The target is the bacterial enzyme bis(5'-nucleosyl)-tetraphosphatase (asymmetrical).

Target sequence: MPQTKACGFLIVKGNPIESFLLMKHPKRWDLPKGHVDEGETDMQCALRELEEETGISAEDITVDPNFRYQLQYVVNYKKKFGGADTLKTVVYFLARLDKEVELNLTEHGDAQWFAWDPPHEIQEQTINPLLAAVAQHVGRTA

Starting minibinder sequence: HRLPIRLDGKRVEFSPLNQRLLDRFRDERIAQFRKDNGPNVPFDIEIEPLRLPDGSIAINMAFFVKNESGERVPVGAGDLVLRL

Computed backbone of the complex, before any changes:
């Protein structure tokens, strides 16, 4: 089965967390992420894609070295069109934005800061379980 | 290895493909844990299934270790989404 991997970030503000960043797509929310390039580590990919999609650079953030969230699922492209099932893996890291940064989105990209108030019911696939994992993680590390 | 998974008190029956994906997911997550934490660190896994609105099932797999105080500490999580 073919495989692809993407890596991305949940970016938060505040300590304790006060808000987090989501990317707006026409019919869903997502996180800044993209496919891993040959020779790239997961973290290198996540940092590159964060800057490309938001303008946030590695020097603007503090990465939490103890948080990793991995999502896997099969994408069943329409087999009646000859498409093969693909196993997709997405890895999300957690980082705090340390300073005010004006987001540098493309003309067609949107982003929104959401208030931190778990439990969240934003999007059952990916977003809700990711935010729940973060809430459990940070509530324990005091 | 096959893990009995229950949703709403009923055993979920997986296709041969879904069972292979579950086994692979578990093995890859364990391998990643050992890479991150060391090959001999004891850990526990908790598995929690959730039915999604589209009829698929998200299999949450969370890893725990004990800290110096004996408390269980989450050290990794992930979801495998399977279509029944």

All structures here, and every verdict that a mutation strengthens, weakens or maintains binding, are computed rather than measured.

The first mutant changes arginine 29 to leucine in the binder's first helix. Arg29 lies against target Gln70, close to the positive charge of target Arg68. Predicted affinity is far higher than for the starting design. Leu29 keeps the Gln70 contact, and binder Ala77 gains a backbone hydrogen bond with Arg68. Removing the repulsion between the two arginines probably lets the binder settle against this target strand. This mutant becomes the baseline.

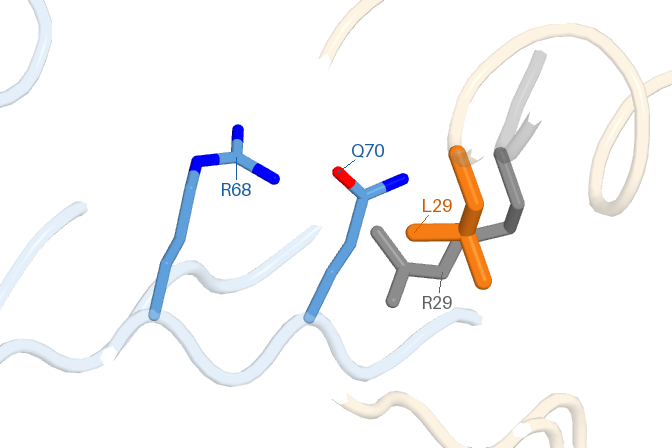
Arginine 29 to leucine, with the old side chain in gray, the new one in orange, and target Arg68 and Gln70 in blue. These views use one predicted model apiece and draw its polar contacts as dashes; only those that persist from model to model count as bonds in the text.

In the same helix, the next mutation is glutamate 28 to arginine. In the baseline, Glu28 hydrogen-bonds to target Gln70 and Gln72. Predicted affinity falls steeply. The mutant cannot be placed reliably on the target, so its contacts are unknown. Arginine cannot accept hydrogen bonds as glutamate does, and it may also restore an unfavorable positive charge to this part of the helix. Glu28 stays.

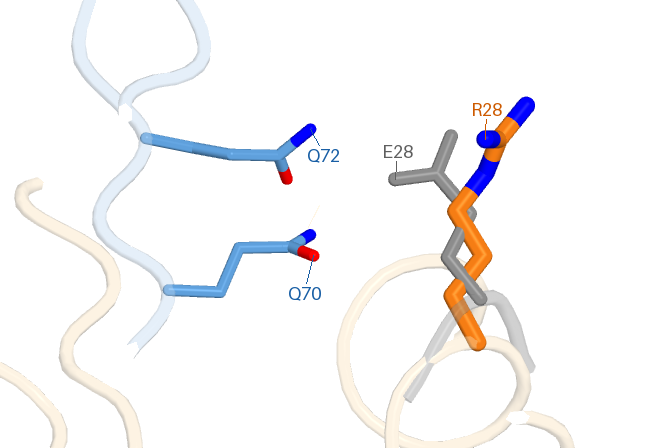
Glutamate 28 to arginine, shown with target Gln70 and Gln72.

Aspartate 79 to proline alters the binder's third strand. Asp79 touches and hydrogen-bonds to target Tyr69, while its backbone pairs with target Gln70 and Gln72. The mutant comes out far behind in the prediction, with no dependable bound structure, and is dropped. Proline lacks a backbone amide hydrogen and fits poorly within a strand, so it likely disrupts the pairing between the two proteins.

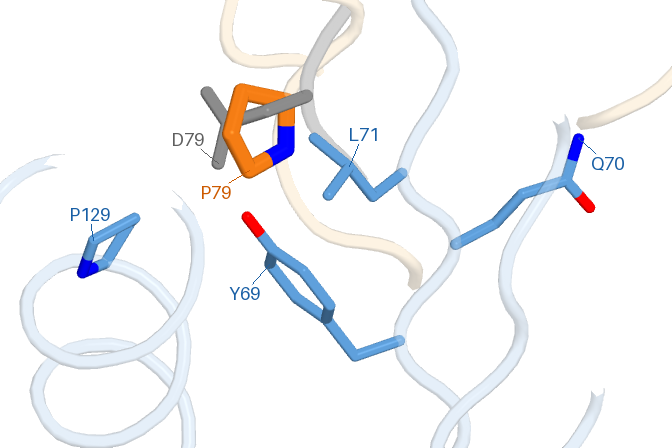
Aspartate 79 to proline, overlaid on the earlier design's pose, with target Tyr69, Gln70, Leu71 and Pro129.

Back in the first helix, leucine 21 to valine shortens a side chain that rests on target Leu87. This is predicted to impair binding severely. Val21 still touches Leu87 and also meets target Val74, so the contacts do not explain the loss. One possibility is that valine, which branches next to the backbone, suits the helix less well than leucine. The baseline keeps Leu21.

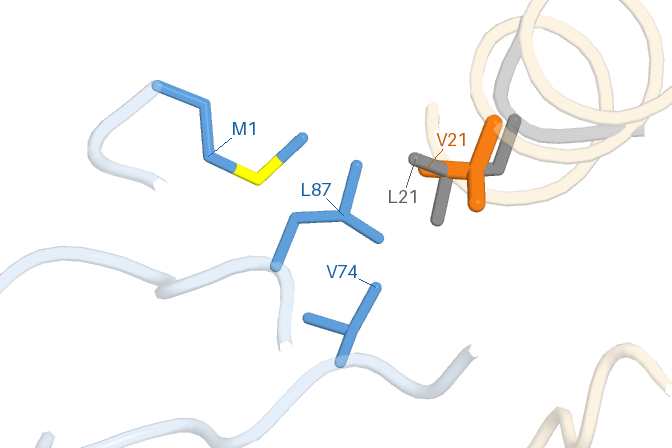
Leucine 21 to valine among target Met1, Val74 and Leu87.

Leucine 80 to threonine puts a smaller, polar residue in the third strand, where Leu80 lies against target Gln72. Predicted affinity is much lower, and the mutant is set aside. Its position on the target is too uncertain to assign contacts. Threonine generally suits strands, so the likelier cause is the loss of leucine's nonpolar bulk, which may support both the interface and the binder's own fold.

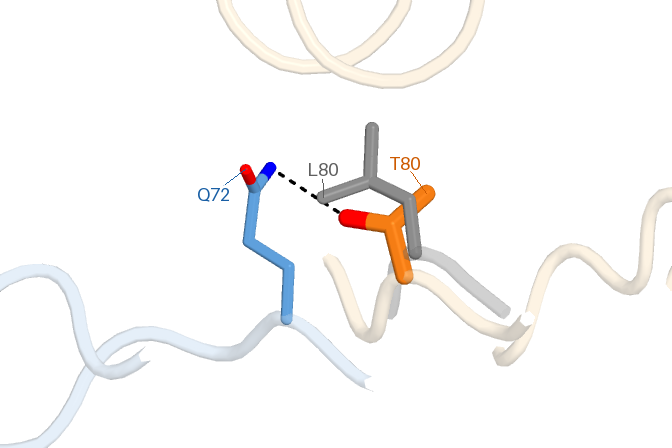
Leucine 80 to threonine beside target Gln72.

Aspartate 79 to glutamate keeps the negative charge but lengthens the binder side chain that hydrogen-bonds to target Tyr69. Predicted affinity falls. Glu79 retains the strand pairing and still touches Tyr69, but hydrogen-bonds to target Thr126 instead and reaches target Gln125. Contacts shift elsewhere too: binder Phe25 gains target Leu71, binder Pro74 loses target Arg140, and binder Ala77 loses its backbone bond to target Arg68. Accommodating the longer acid may pull that end of the strand away. The baseline is unchanged.

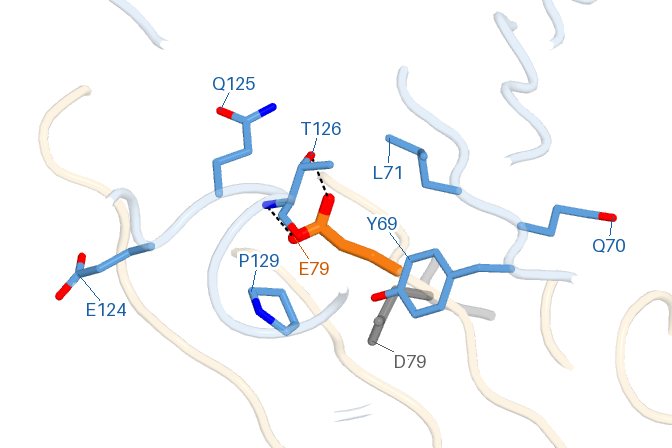
Aspartate 79 to glutamate, with target Tyr69, Gln70, Leu71, Glu124, Gln125, Thr126 and Pro129.

Farther along the third strand comes valine 81 to isoleucine. Val81 touches target Tyr73 and pairs with the backbone of target Gln72. The mutation is predicted to improve binding. Ile81 preserves both interactions and also reaches target Leu71. Its extra carbon probably covers more of this hydrophobic patch while keeping the branched shape that strands favor. Ile81 joins Leu29 in the baseline.

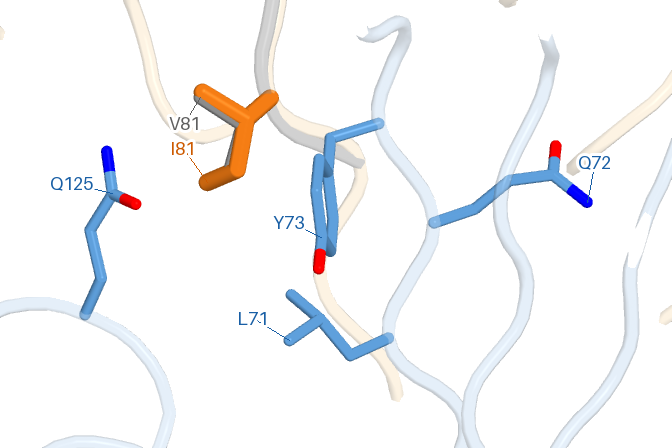
Valine 81 to isoleucine near target Leu71, Gln72, Tyr73 and Gln125.

Phenylalanine 14 to leucine changes a binder loop residue with no consistent contact with the target. Predicted affinity stays about level. Leu14 makes no lasting contact either, which likely accounts for the tolerance. Elsewhere, a hydrogen bond from the backbone of binder Arg72 to target Arg140 disappears at no evident cost. The mutation is not carried forward.

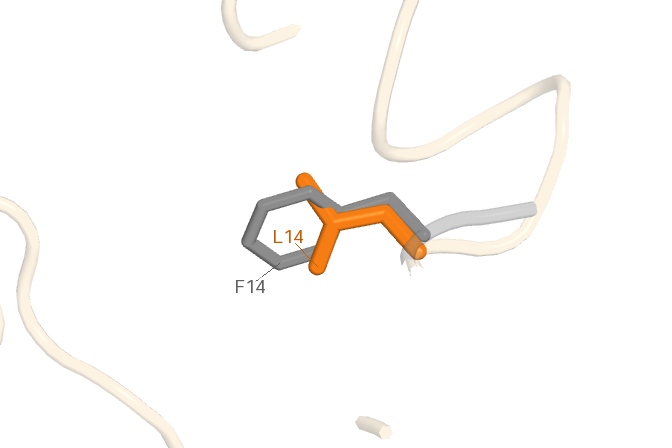
Phenylalanine 14 to leucine, with no target residue near enough to draw.

A double mutant in the third strand combines alanine 77 to glycine with aspartate 79 to lysine. Both original side chains touch target Tyr69, and between them their backbones pair with target Arg68, Gln70 and Gln72. The prediction puts it roughly even with the baseline. The pairing survives, but both Tyr69 contacts go. Lys79 instead lies along target Leu71 and Pro129 and hydrogen-bonds to the backbone of target Gln125, while binder Glu28 loses its bond to Gln72. A gain from lysine might offset a cost from glycine, but their effects cannot be separated. Neither is kept.

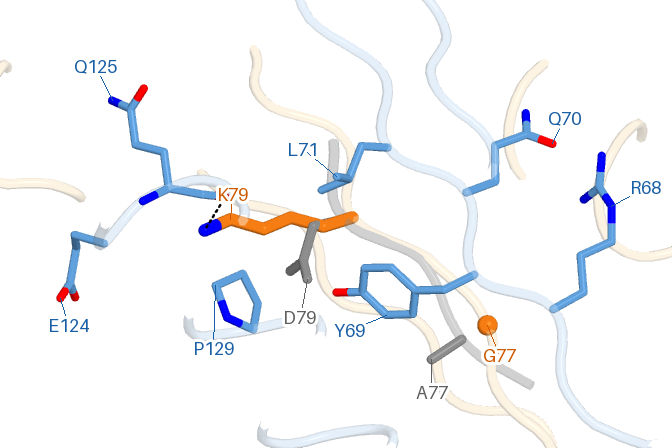
Alanine 77 to glycine and aspartate 79 to lysine, with target Arg68, Tyr69, Gln70, Leu71, Gln125 and Pro129.

Proline 53 to asparagine, in a binder loop, comes together with arginine 72 to lysine in the third strand. Pro53 touches target Glu124, and the backbone of binder Arg72 hydrogen-bonds to target Arg140. Predicted binding is essentially unchanged. Asn53 keeps the Glu124 contact and adds a backbone hydrogen bond to it, and binder Leu52 now touches it too, but Lys72 only grazes Arg140. These exchanges may balance, or may each matter little. The baseline stands.

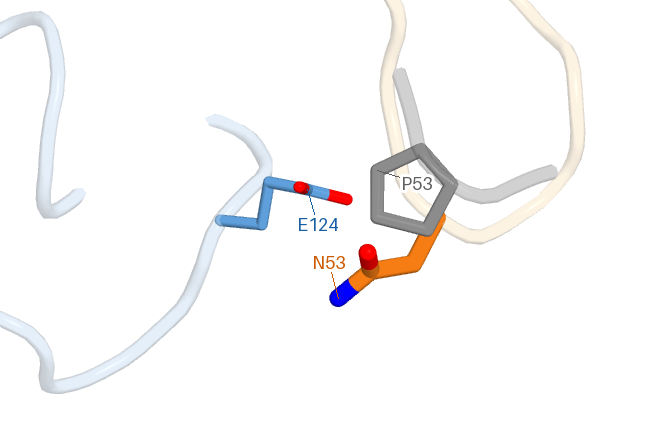
Proline 53 to asparagine next to target Glu124.

Aspartate 79 to arginine reverses the charge of the binder side chain that bonds to target Tyr69, with Ala77 left in place. Predicted affinity rises. Arg79 gives up Tyr69 but holds the strand pairing, stretches across target Leu71 and Pro129, and hydrogen-bonds to the backbone of target Glu124 and Gln125. Binder Leu52 and Ile81 now touch Gln125, with Ile81 leaving target Leu71 and Tyr73. Arginine seems to suit the site because its stem covers nonpolar surface while its tip donates hydrogen bonds to the loop's carbonyls, which glutamate's side chain cannot do. Arg79 enters the baseline.

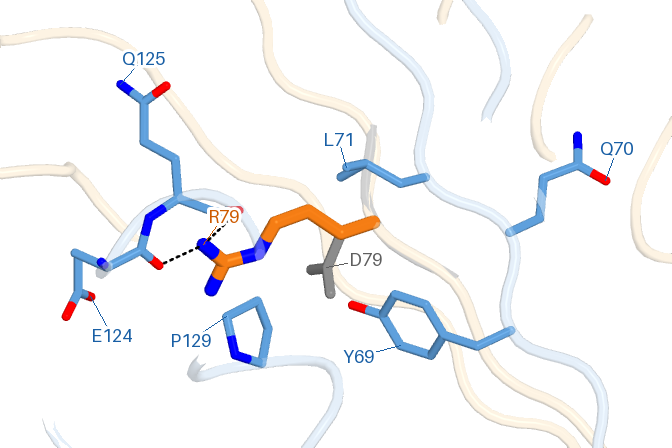
Aspartate 79 to arginine, with target Tyr69, Gln70, Leu71, Glu124, Gln125 and Pro129.

The next mutant pairs asparagine 37 to histidine, in the first helix, with glycine 76 to glutamine, in the third strand. Asn37 has no regular partner on the target, and Gly76 only brushes target Arg68. The pair comes out ahead in the prediction. His37 just reaches target Asn66, Gln76 has only marginal contact with Arg68, and binder Val75 now rests on Asn66. These light contacts explain little. Replacing a flexible glycine may steady the strand, but neither mutation can be credited alone. Both are carried forward.

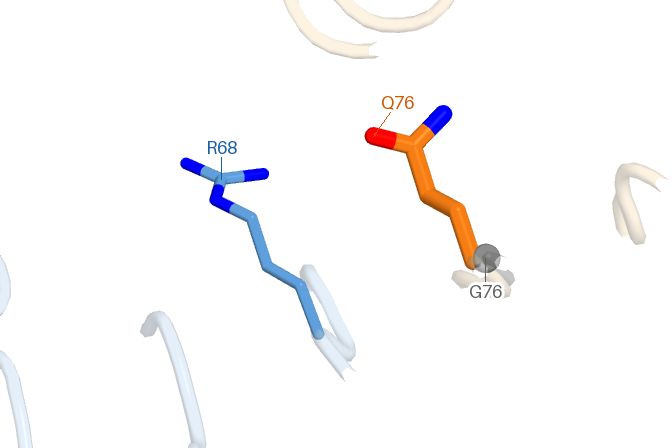
Glycine 76 to glutamine beside target Arg68.

Aspartate 54 to glutamate lengthens a binder loop residue that hydrogen-bonds to target Gln125 in the current baseline. Predicted affinity holds about steady. Glu54 makes the same bond, suggesting that the loop can accommodate either length of acid. Asp54 is retained.

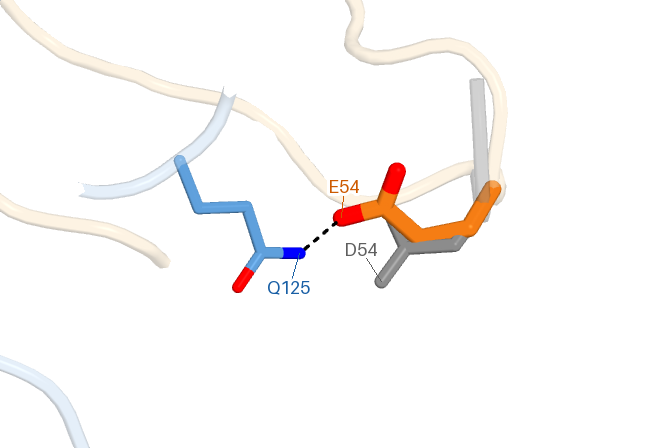
Aspartate 54 to glutamate, shown with target Gln125.

In the binder's second strand, asparagine 67 to arginine replaces a residue that only skims target Arg140. The mutant and the baseline are about tied in the prediction. Arg67 finds no stable partner on the target. Binder Val73 loses its contact with Arg140, while binder Val75 gains a backbone bond with target Arg68. Position 67 appears peripheral to the interface, and it remains asparagine.

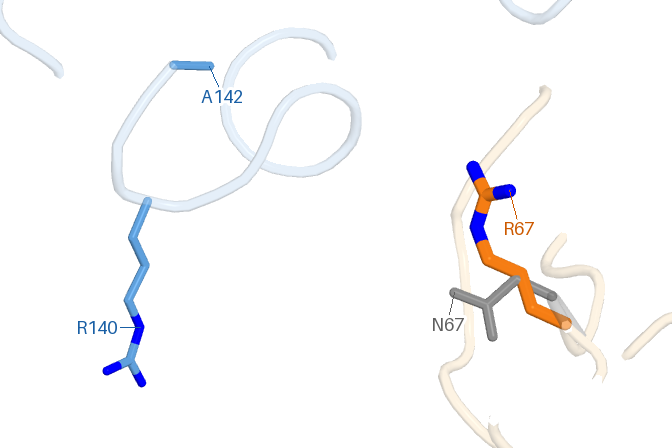
Asparagine 67 to arginine, with target Arg140 and Ala142.

Glutamine 32 to glutamate adds a negative charge to the first helix, where Gln32 lies against target Arg68. There is no appreciable change in predicted affinity. Glu32 forms a salt bridge with Arg68, and binder Gln76 also settles against that arginine. However, the new carboxylate sits close to target Asp42, and repulsion there may cancel the attraction. Gln32 stays.

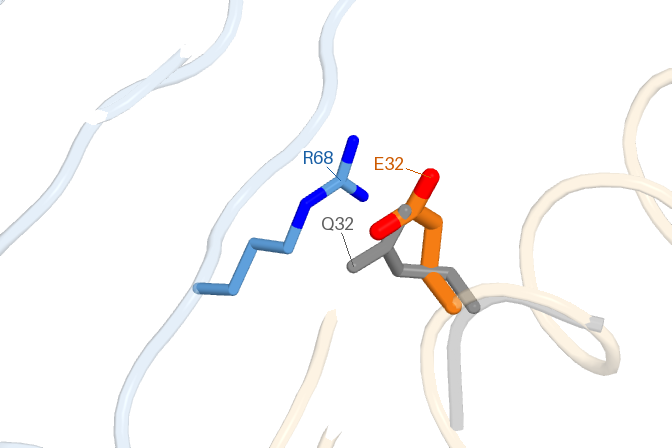
Glutamine 32 to glutamate next to target Arg68.

Arginine 24 to threonine shortens a first-helix side chain that hydrogen-bonds to target Gln3. Binding is predicted to be much the same. Thr24 has no persistent contact with the target, so the lost bond probably contributes little, as is common for polar contacts exposed to water. The mutation is not adopted.

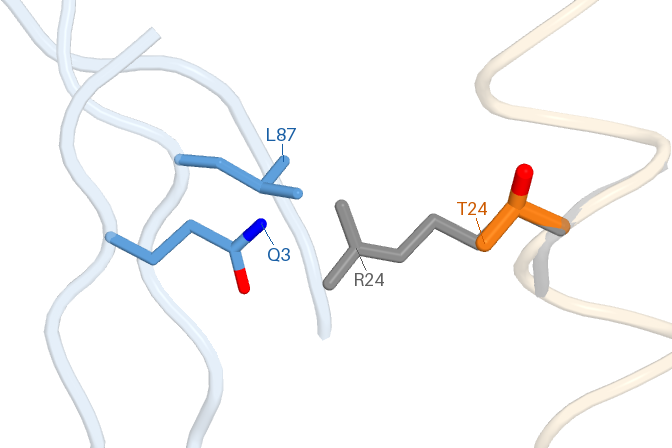
Arginine 24 to threonine, with target Gln3 and Leu87.

Leucine 17 to arginine, in the first helix, is combined with alanine 77 to valine in the third strand. Leu17 touches target Met1, while Ala77 touches target Tyr69 and pairs with the backbone of target Arg68 and Gln70. Predicted affinity is comparable to the baseline's. Both positions keep their contacts, with Arg17 adding a salt bridge to target Asp85 and Val77 reaching target Ala133. Meanwhile, binder Arg79 loses its bonds to target Glu124 and Gln125, and binder Asp54 loses its bond to Gln125. The added contacts may be offset by this looser hold on the target loop. Neither mutation is kept.

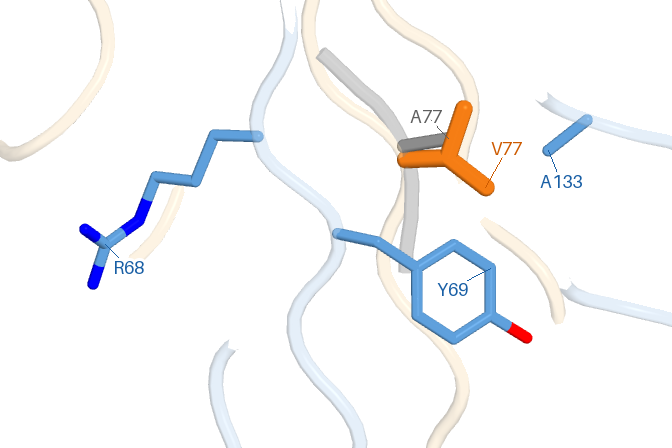
Alanine 77 to valine among target Arg68, Tyr69 and Ala133.

The best design in the series carries arginine 29 to leucine, asparagine 37 to histidine, glycine 76 to glutamine, aspartate 79 to arginine and valine 81 to isoleucine. Its predicted affinity is far higher than the starting design's, and its interface is modelled with confidence.

Final sequence: HRLPIRLDGKRVEFSPLNQRLLDRFRDELIAQFRKDHGPNVPFDIEIEPLRLPDGSIAINMAFFVKNESGERVPVQAGRLILRL

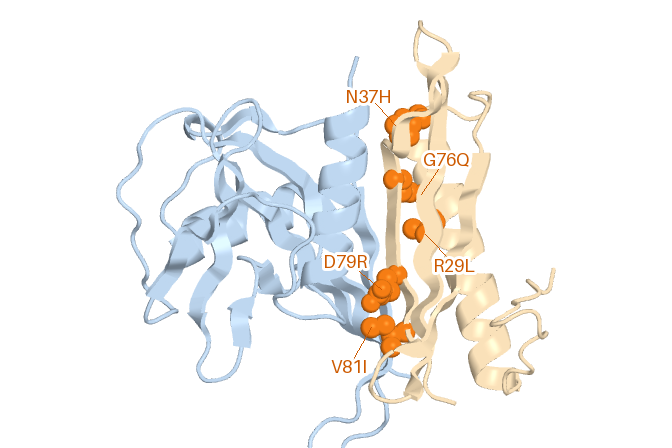
The whole final complex, with the target in pale blue, the binder in pale orange, and side chains that differ from the start as orange spheres.

Against this target, the predictions favor a binder strand that pairs through the backbone at positions 77, 79 and 81 with target Arg68, Gln70 and Gln72. Along that strand, they prefer arginine at 79, long enough to cross target Leu71 and Pro129 and bond to the backbone of target Glu124 and Gln125. They also favor sizeable hydrophobic residues next to it, leucine at 80 and isoleucine at 81. Binder Gln76 and His37 are favored as a pair.

On the binder's first helix, the predictions favor leucine at 21 against target Leu87, a hydrogen-bonding glutamate at 28 facing target Gln70, and an uncharged leucine at 29 near target Arg68. They argue against arginine at 28 or 29, proline or glutamate at 79, valine at 21 and threonine at 80. The mutants tried at binder positions 14, 17, 24, 32, 53, 54, 67 and 72 leave predicted affinity about level, even where a salt bridge forms, so a new contact is best weighed against the charges around it and the bonds lost elsewhere.